Varying a minibinder against AmmeMemoRadiSam system protein A

The surface this minibinder covers on its target, AmmeMemoRadiSam system protein A from Hahella, centers on an exposed strand flanked by nonpolar side chains. It also takes in a patch of charged and polar residues, a loop bearing proline, arginine and phenylalanine, and a hydrophobic patch along a helix. All structures and outcomes here are computed rather than measured, and each change in binding reflects how a structure prediction model rates that variant's interface.

Target sequence: MSCINLSDEEKKRLYEVASLAIEQGLVSGERRIIDLSGFSDTLCQAAATFVTVLKQGELRGCIGVLGAIRPLVQDVSHNAFSAAFEDPRFAPLKRDEWRLCALHISVLTQPRLLPVTSEQDLAGKLKVGEDGLILSWHGHRATFLPSVWEQLPKPEDFIGQLKRKAGLDRKFWDKDIKAEIYQATYI

Starting binder, 67 residues: QILVAIELKFEDSDGEEVVIILYPNDKNAKLSEDGKILTFNYPYAEFRYDIKTDELTMKRFDKRYRR

Co-folded model of the target and the binder:
């Protein structure tokens, strides 16, 4: 039970907020200030998001955060603007392009500690295709988003490669390793 | 060898740390002939990823972020 439960109306509201952030950027070059009054409690919960701008089906910008640092609705507004105007891969979005674009929003849940006694225990507890994983050990830290399961569908490979990303040997395991899991939901 | 998505963290105009994701199967990605370097070429940035060391560097071509 790690997915954020958004109503259809709340999802629509988030897409409206993302669109307005981009529209204001096209008009003024400025980010919107989002007043939390008038949004549901769920939309005001802290969450991390990724906002993607697609132009005629092709990537045009995609920005997100990995940590839940602000309310969901504010995070969506922030990342939508950044995806449209501040993604270093592309020029700032132009009005002529905007009418050819679609938006996609992914919401990350707050990471939760997954108590584990061994790597085998971790592998048995991970939900393949669903869990994003954070591993940390004495200053070594890395994460794989849930989408990485498409490339590394076996838990032993997923964990082993994440250890390498954290700067640890693929075979390394220690009792002080901390595992946290989270999910990403496309809305 | 299976290559996985690469996170690049940078500061946006508000000073907030944000993330882009570079996908190795992206049409803009090219693996070097020796299999050691994955290069991503976009209109305003080039990213170079060293597969052995996990080091990622970015070279920007657009000065809009420097002013």

The binder's second strand pairs with the target through a backbone hydrogen bond from its V19 to target G64. Each mutant is made from the best design so far and compared with it.

The first mutant, A5P, is more likely to bind, by the model. In the binder's opening loop, the backbone of A5 forms a hydrogen bond with target Q151. Proline gives up that bond and rests its ring against target V148. The added nonpolar contact, perhaps with a stiffer loop, appears to outweigh the loss. A5P is carried forward.

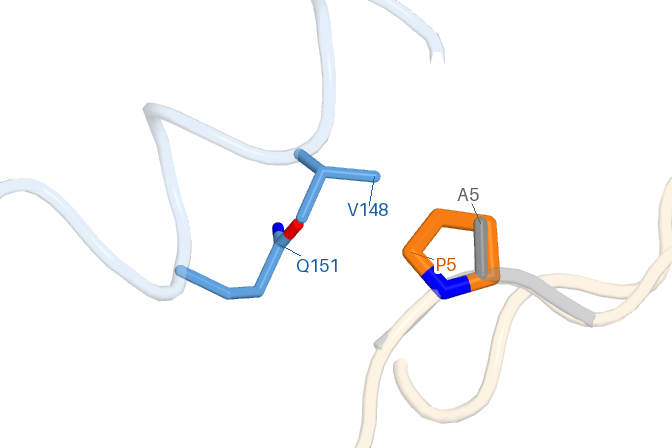
A5P beside target V148 and Q151, with the old side chain in gray, the new one in orange and target residues in blue. In every panel, a dashed line is a polar contact in that particular model; the text counts only contacts that most of the models share.

Combining L3T with E7F lowers the predicted likelihood of binding. Binder loop position 3 only grazes target Q151 with either residue. On the first strand, E7 trades its salt bridge to target K165 for a phenyl ring lying against target L66, T143 and L145. Elsewhere, binder I2 leaves target Q151 and L152, and binder D54 loses a salt bridge to target R164. The new packing may not repay these losses, though the two mutations cannot be judged separately. Neither is kept.

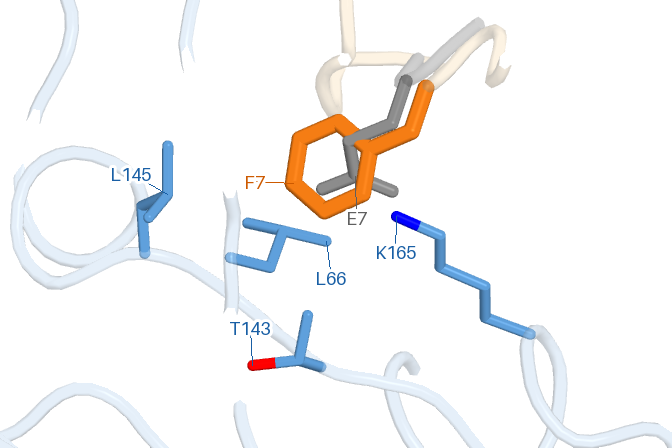
E7F with target L66, T143, L145 and K165.

With D12N and K27P, the model finds binding about as likely as before. Asparagine on the binder's first strand keeps a hydrogen bond to target H78, but loses both the salt bridge to target R31 and the repulsion from target E86, effects that may cancel. Proline at loop position 27 removes a salt bridge to target E58, suggesting that this pairing is dispensable. The best design so far still carries only A5P.

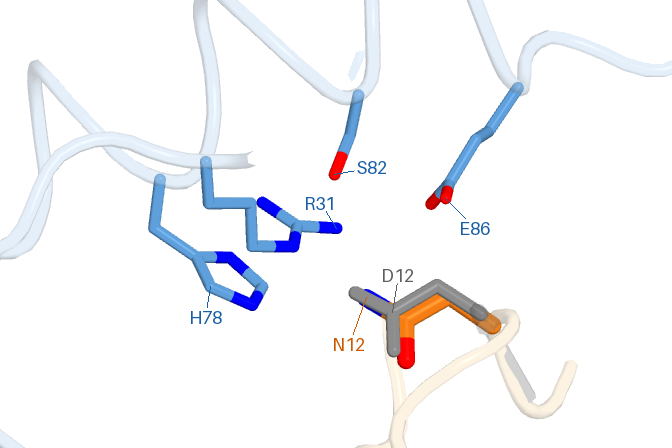
D12N among target R31, H78, S82 and E86.

The pair L8Y and Y44L makes binding more likely in the prediction. Position 8, on the binder's first strand, has no consistent target contact before or after. At loop position 44, leucine packs against target F90 and A91 as tyrosine does, and adds a hydrogen bond between its backbone and that of target R89. Binder P43 also reaches target F90, and binder R60 bonds to the backbone of target P88, although binder I21 loses its bond to target R89. A smaller side chain may let the two loops fit more closely, but L8Y could contribute through the binder's fold. Both mutations join A5P in the best design so far.

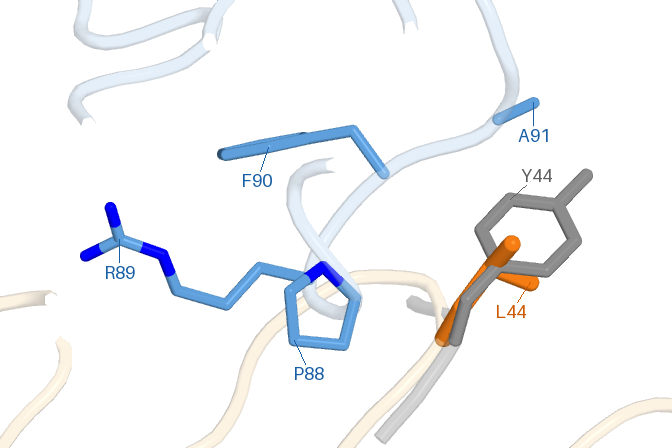
Y44L with target P88, R89, F90 and A91.

Adding N41G and L44M leaves the modelled chance of binding essentially unchanged. Binder position 41, on the fourth strand, makes no lasting contact as either residue. Methionine at 44 preserves the backbone bond to target R89 and the packing against F90 and A91, while also leaning on R89. This target loop seems to accept either aliphatic side chain, and the mutant is set aside.

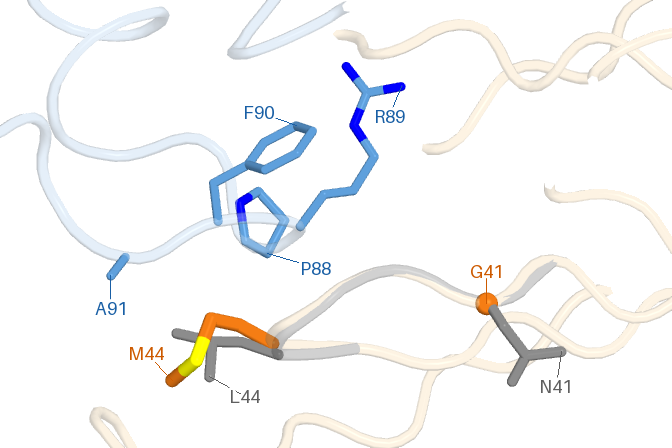
L44M and N41G, shown with target P88, R89, F90 and A91.

A mutant carrying S13K and A45Y is far less likely to bind, according to the model. Binder S13, in a loop, holds target E86 with hydrogen bonds from both backbone and side chain. Lysine merely lies against E86, forming no salt bridge despite its opposite charge. On the fifth strand, A45 just brushes target P88 and R89, whereas tyrosine presses on P88, and binder R60 loses its hold on that proline. Lost hydrogen bonds, crowding or both could explain the drop, and the pair is discarded.

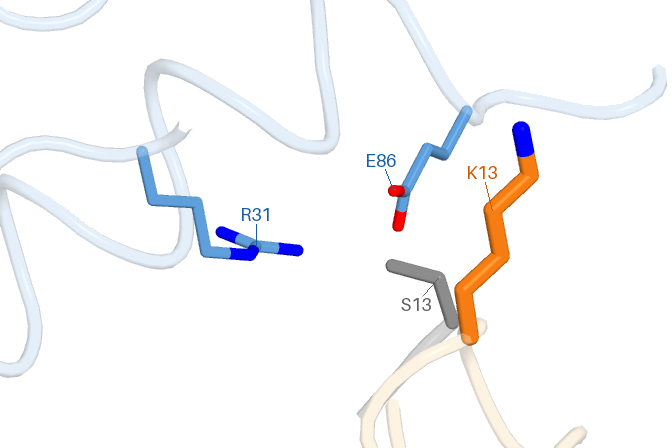
S13K near target R31 and E86.

Q1S together with E7L makes little difference to predicted binding. The binder's first residue gives up only a faint contact with target R164. Leucine at 7 loses the salt bridge to target K165 and only skims target L66, T143 and L145, but binder D54 now pairs with K165 and may compensate. Losing E7's charge therefore seems an incomplete explanation for the earlier L3T and E7F result. Neither mutation is retained.

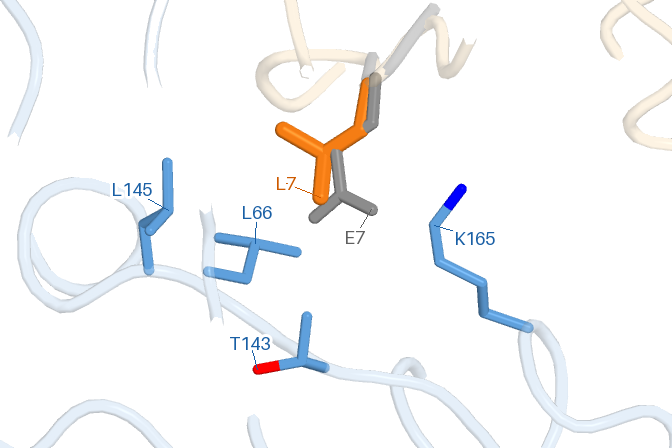
E7L with target L66, T143, L145 and K165.

When I2K is paired with L44M, the design is about as likely to bind, by the model. Lysine in the binder's opening loop reduces isoleucine's packing against target Q151 and L152 to a light touch, while methionine again preserves the contacts at 44. Close packing at position 2 appears to be optional. The best design so far stays as it is.

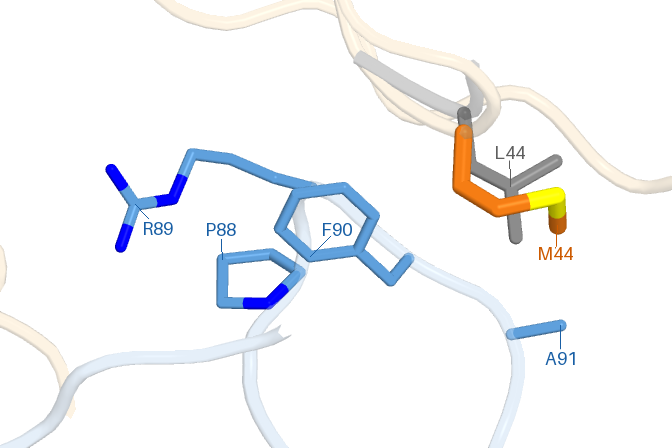
L44M beside target P88, R89, F90 and A91.

The model rates D12Y with M58L about level with the best design so far. Tyrosine at 12 gives up aspartate's bonds to target R31, H78 and S82, and instead lies against target E86 and hydrogen bonds to its backbone. These contacts, along with relief from charge repulsion, may offset the losses. On the binder's sixth strand, M58L removes only a marginal contact with target P88. The pair is not adopted.

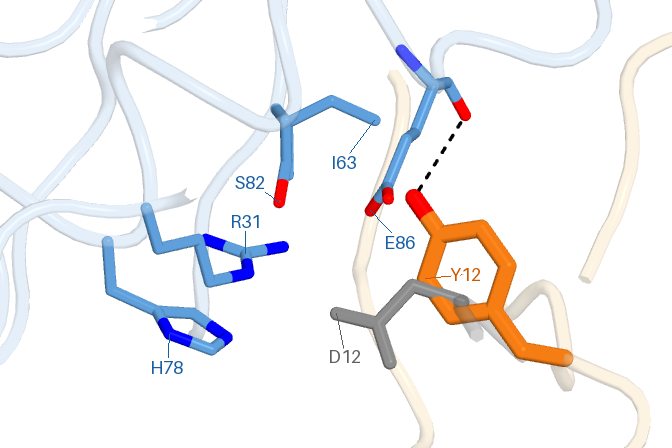
D12Y among target R31, I63, H78, S82 and E86.

F10Y and R60A together bring no clear change in the computed likelihood of binding. Tyrosine on the binder's first strand keeps the ring against target I63 and P88 and adds a hydrogen bond to the backbone of target E86. Alanine on the sixth strand loses arginine's bond and packing with target P88, while binder I20 and M58 gain contact with that proline. A gain may be masking a loss, and neither mutation goes forward.

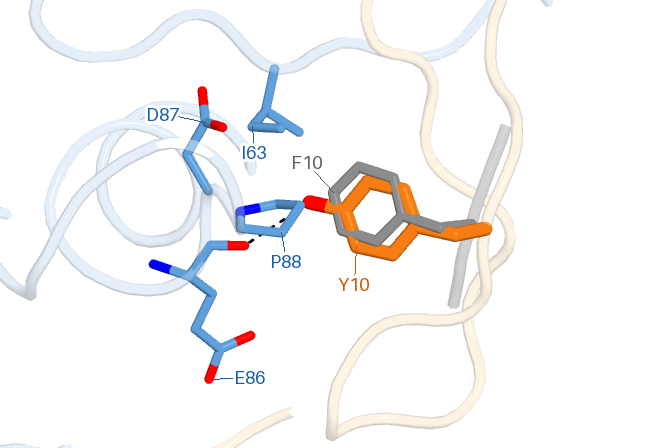
F10Y with target I63, E86, D87 and P88.

For V4I with Y65R, the prediction is much the same as for the best design so far. Isoleucine in the binder's opening loop still meets target F144 and L152, though no longer V148, so this hydrophobic patch seems to tolerate a slightly larger branched residue. Near the binder's other end, Y65R loses a contact with target A91 at no evident cost. Both are left behind.

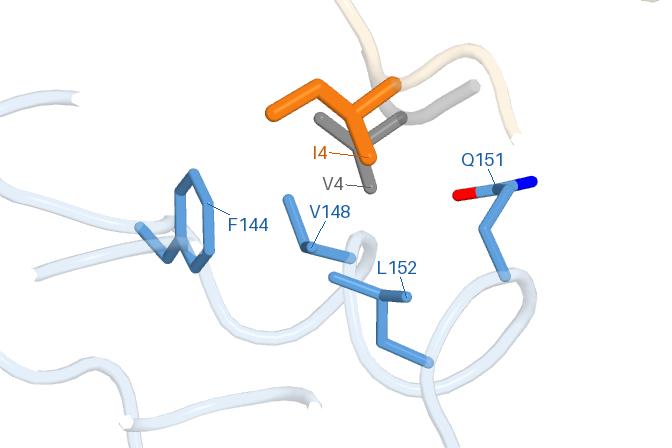
V4I beside target F144, V148, Q151 and L152.

Introducing V4W and L22D makes the design much less likely to bind, by the model. Binder V4 touches target F144, V148 and L152, but tryptophan retains only F144, suggesting that it is too bulky to sit as valine does. On the second strand, L22 scarcely reaches target R89, while aspartate lies against target L59, placing a charge beside a nonpolar side chain. The salt bridge from binder K27 to target E58 also disappears. Either mutation could be responsible, and both are dropped.

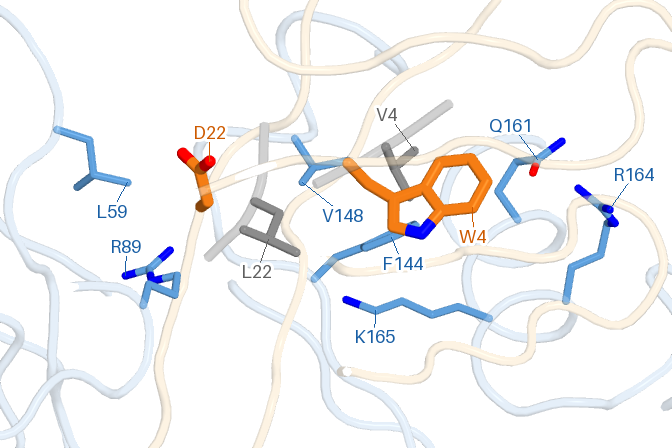
V4W and L22D with target residues including L59, R89, F144 and V148.

Predicted binding holds steady with K9R and E16D. Both preserve charge. Binder position 9, on the first strand, stays at the fringe of target L66. On the second strand, the shorter aspartate keeps the salt bridge to target R70 and shifts its packing from target H78 to I69, so either acid appears to serve. The mutant is not kept.

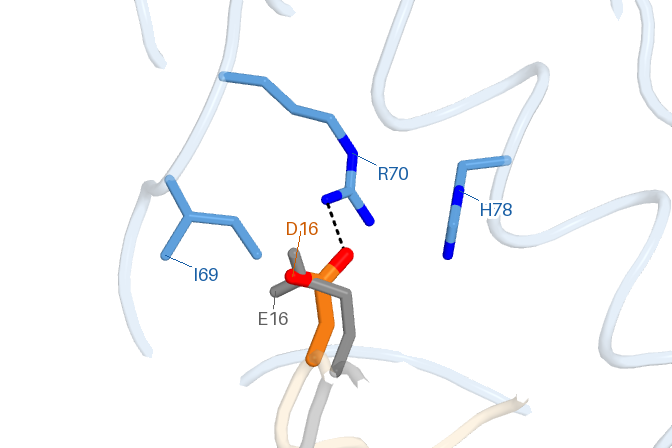
E16D with target I69, R70 and H78.

D12N, this time with L38V, leaves the design neither clearly more nor less likely to bind in the model. Asparagine here has only glancing contact with target R31, H78, S82 and E86, while binder D14 gains a hydrogen bond to H78. Binder position 38, on the fourth strand, has no stable target contact either way. Aspartate's attractions and repulsion at 12 again seem roughly balanced, and neither mutation is taken up.

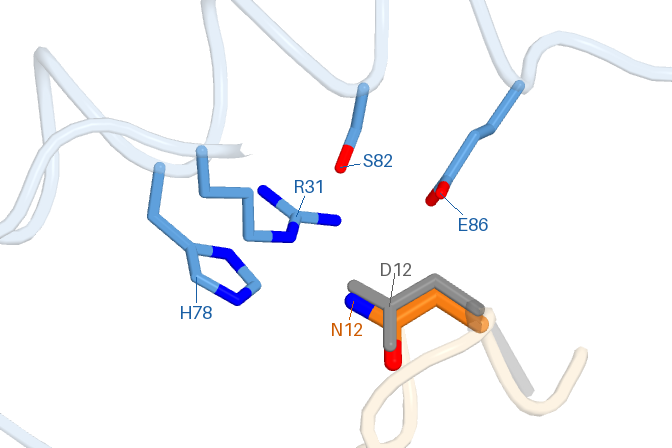
D12N beside target R31, H78, S82 and E86.

The I2R and K27R mutant comes out about even in its modelled chance of binding. Arginine at binder position 2 replaces packing against target Q151 and L152 with a hydrogen bond to the Q151 backbone, plausibly a fair exchange. Arginine at 27 maintains lysine's salt bridge to target E58. Neither is carried forward.

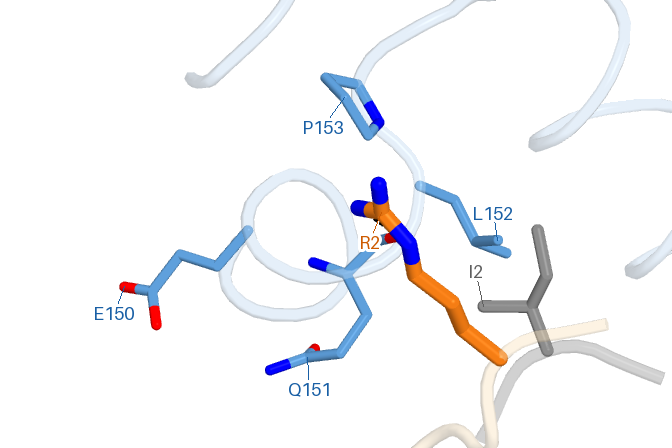
I2R with target E150, Q151, L152 and P153.

The best design overall carries A5P, L8Y and Y44L, and by the model it is far more likely to bind than the starting binder.

Final sequence: QILVPIEYKFEDSDGEEVVIILYPNDKNAKLSEDGKILTFNYPLAEFRYDIKTDELTMKRFDKRYRR

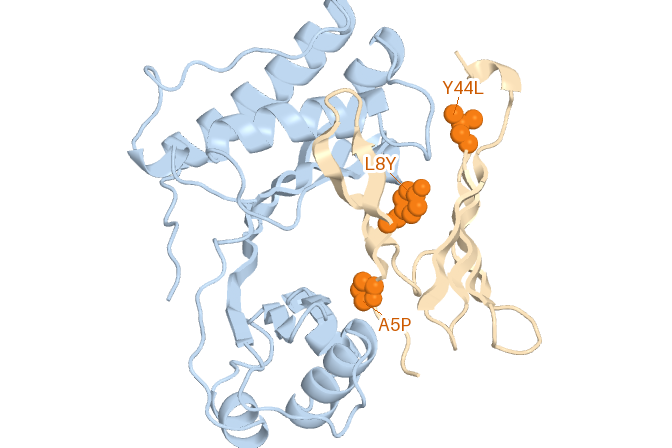
The whole final complex, with the target in pale blue, the binder in pale orange and the side chains changed by A5P, L8Y and Y44L as orange spheres.

For this target, the predictions favor a binder that pairs a strand with target G64 and covers target F50, I63, L66 and L145 with nonpolar side chains. Binder residues 18 to 21, which are never varied, do this alongside an aromatic ring at 10. The target's patch at F144, V148 and L152 suits valine or isoleucine at binder position 4 and proline at 5. Its loop from P88 to A91 suits leucine or methionine at binder position 44, with a backbone bond to target R89, a preference seen only with tyrosine at binder position 8. At the polar patch, the favored design keeps serine at 13 for target E86 and acids at 14 and 16 for target R31 and R70, while binder positions 2, 12 and 27 accept varied chemistry.

The predictions disfavor three combinations in the binder: tryptophan at 4 with aspartate at 22, lysine at 13 with tyrosine at 45 and, less severely, threonine at 3 with phenylalanine at 7. Each brings a large ring to the interface while giving up existing packing or polar bonds, although the ring's own share of the cost is not isolated.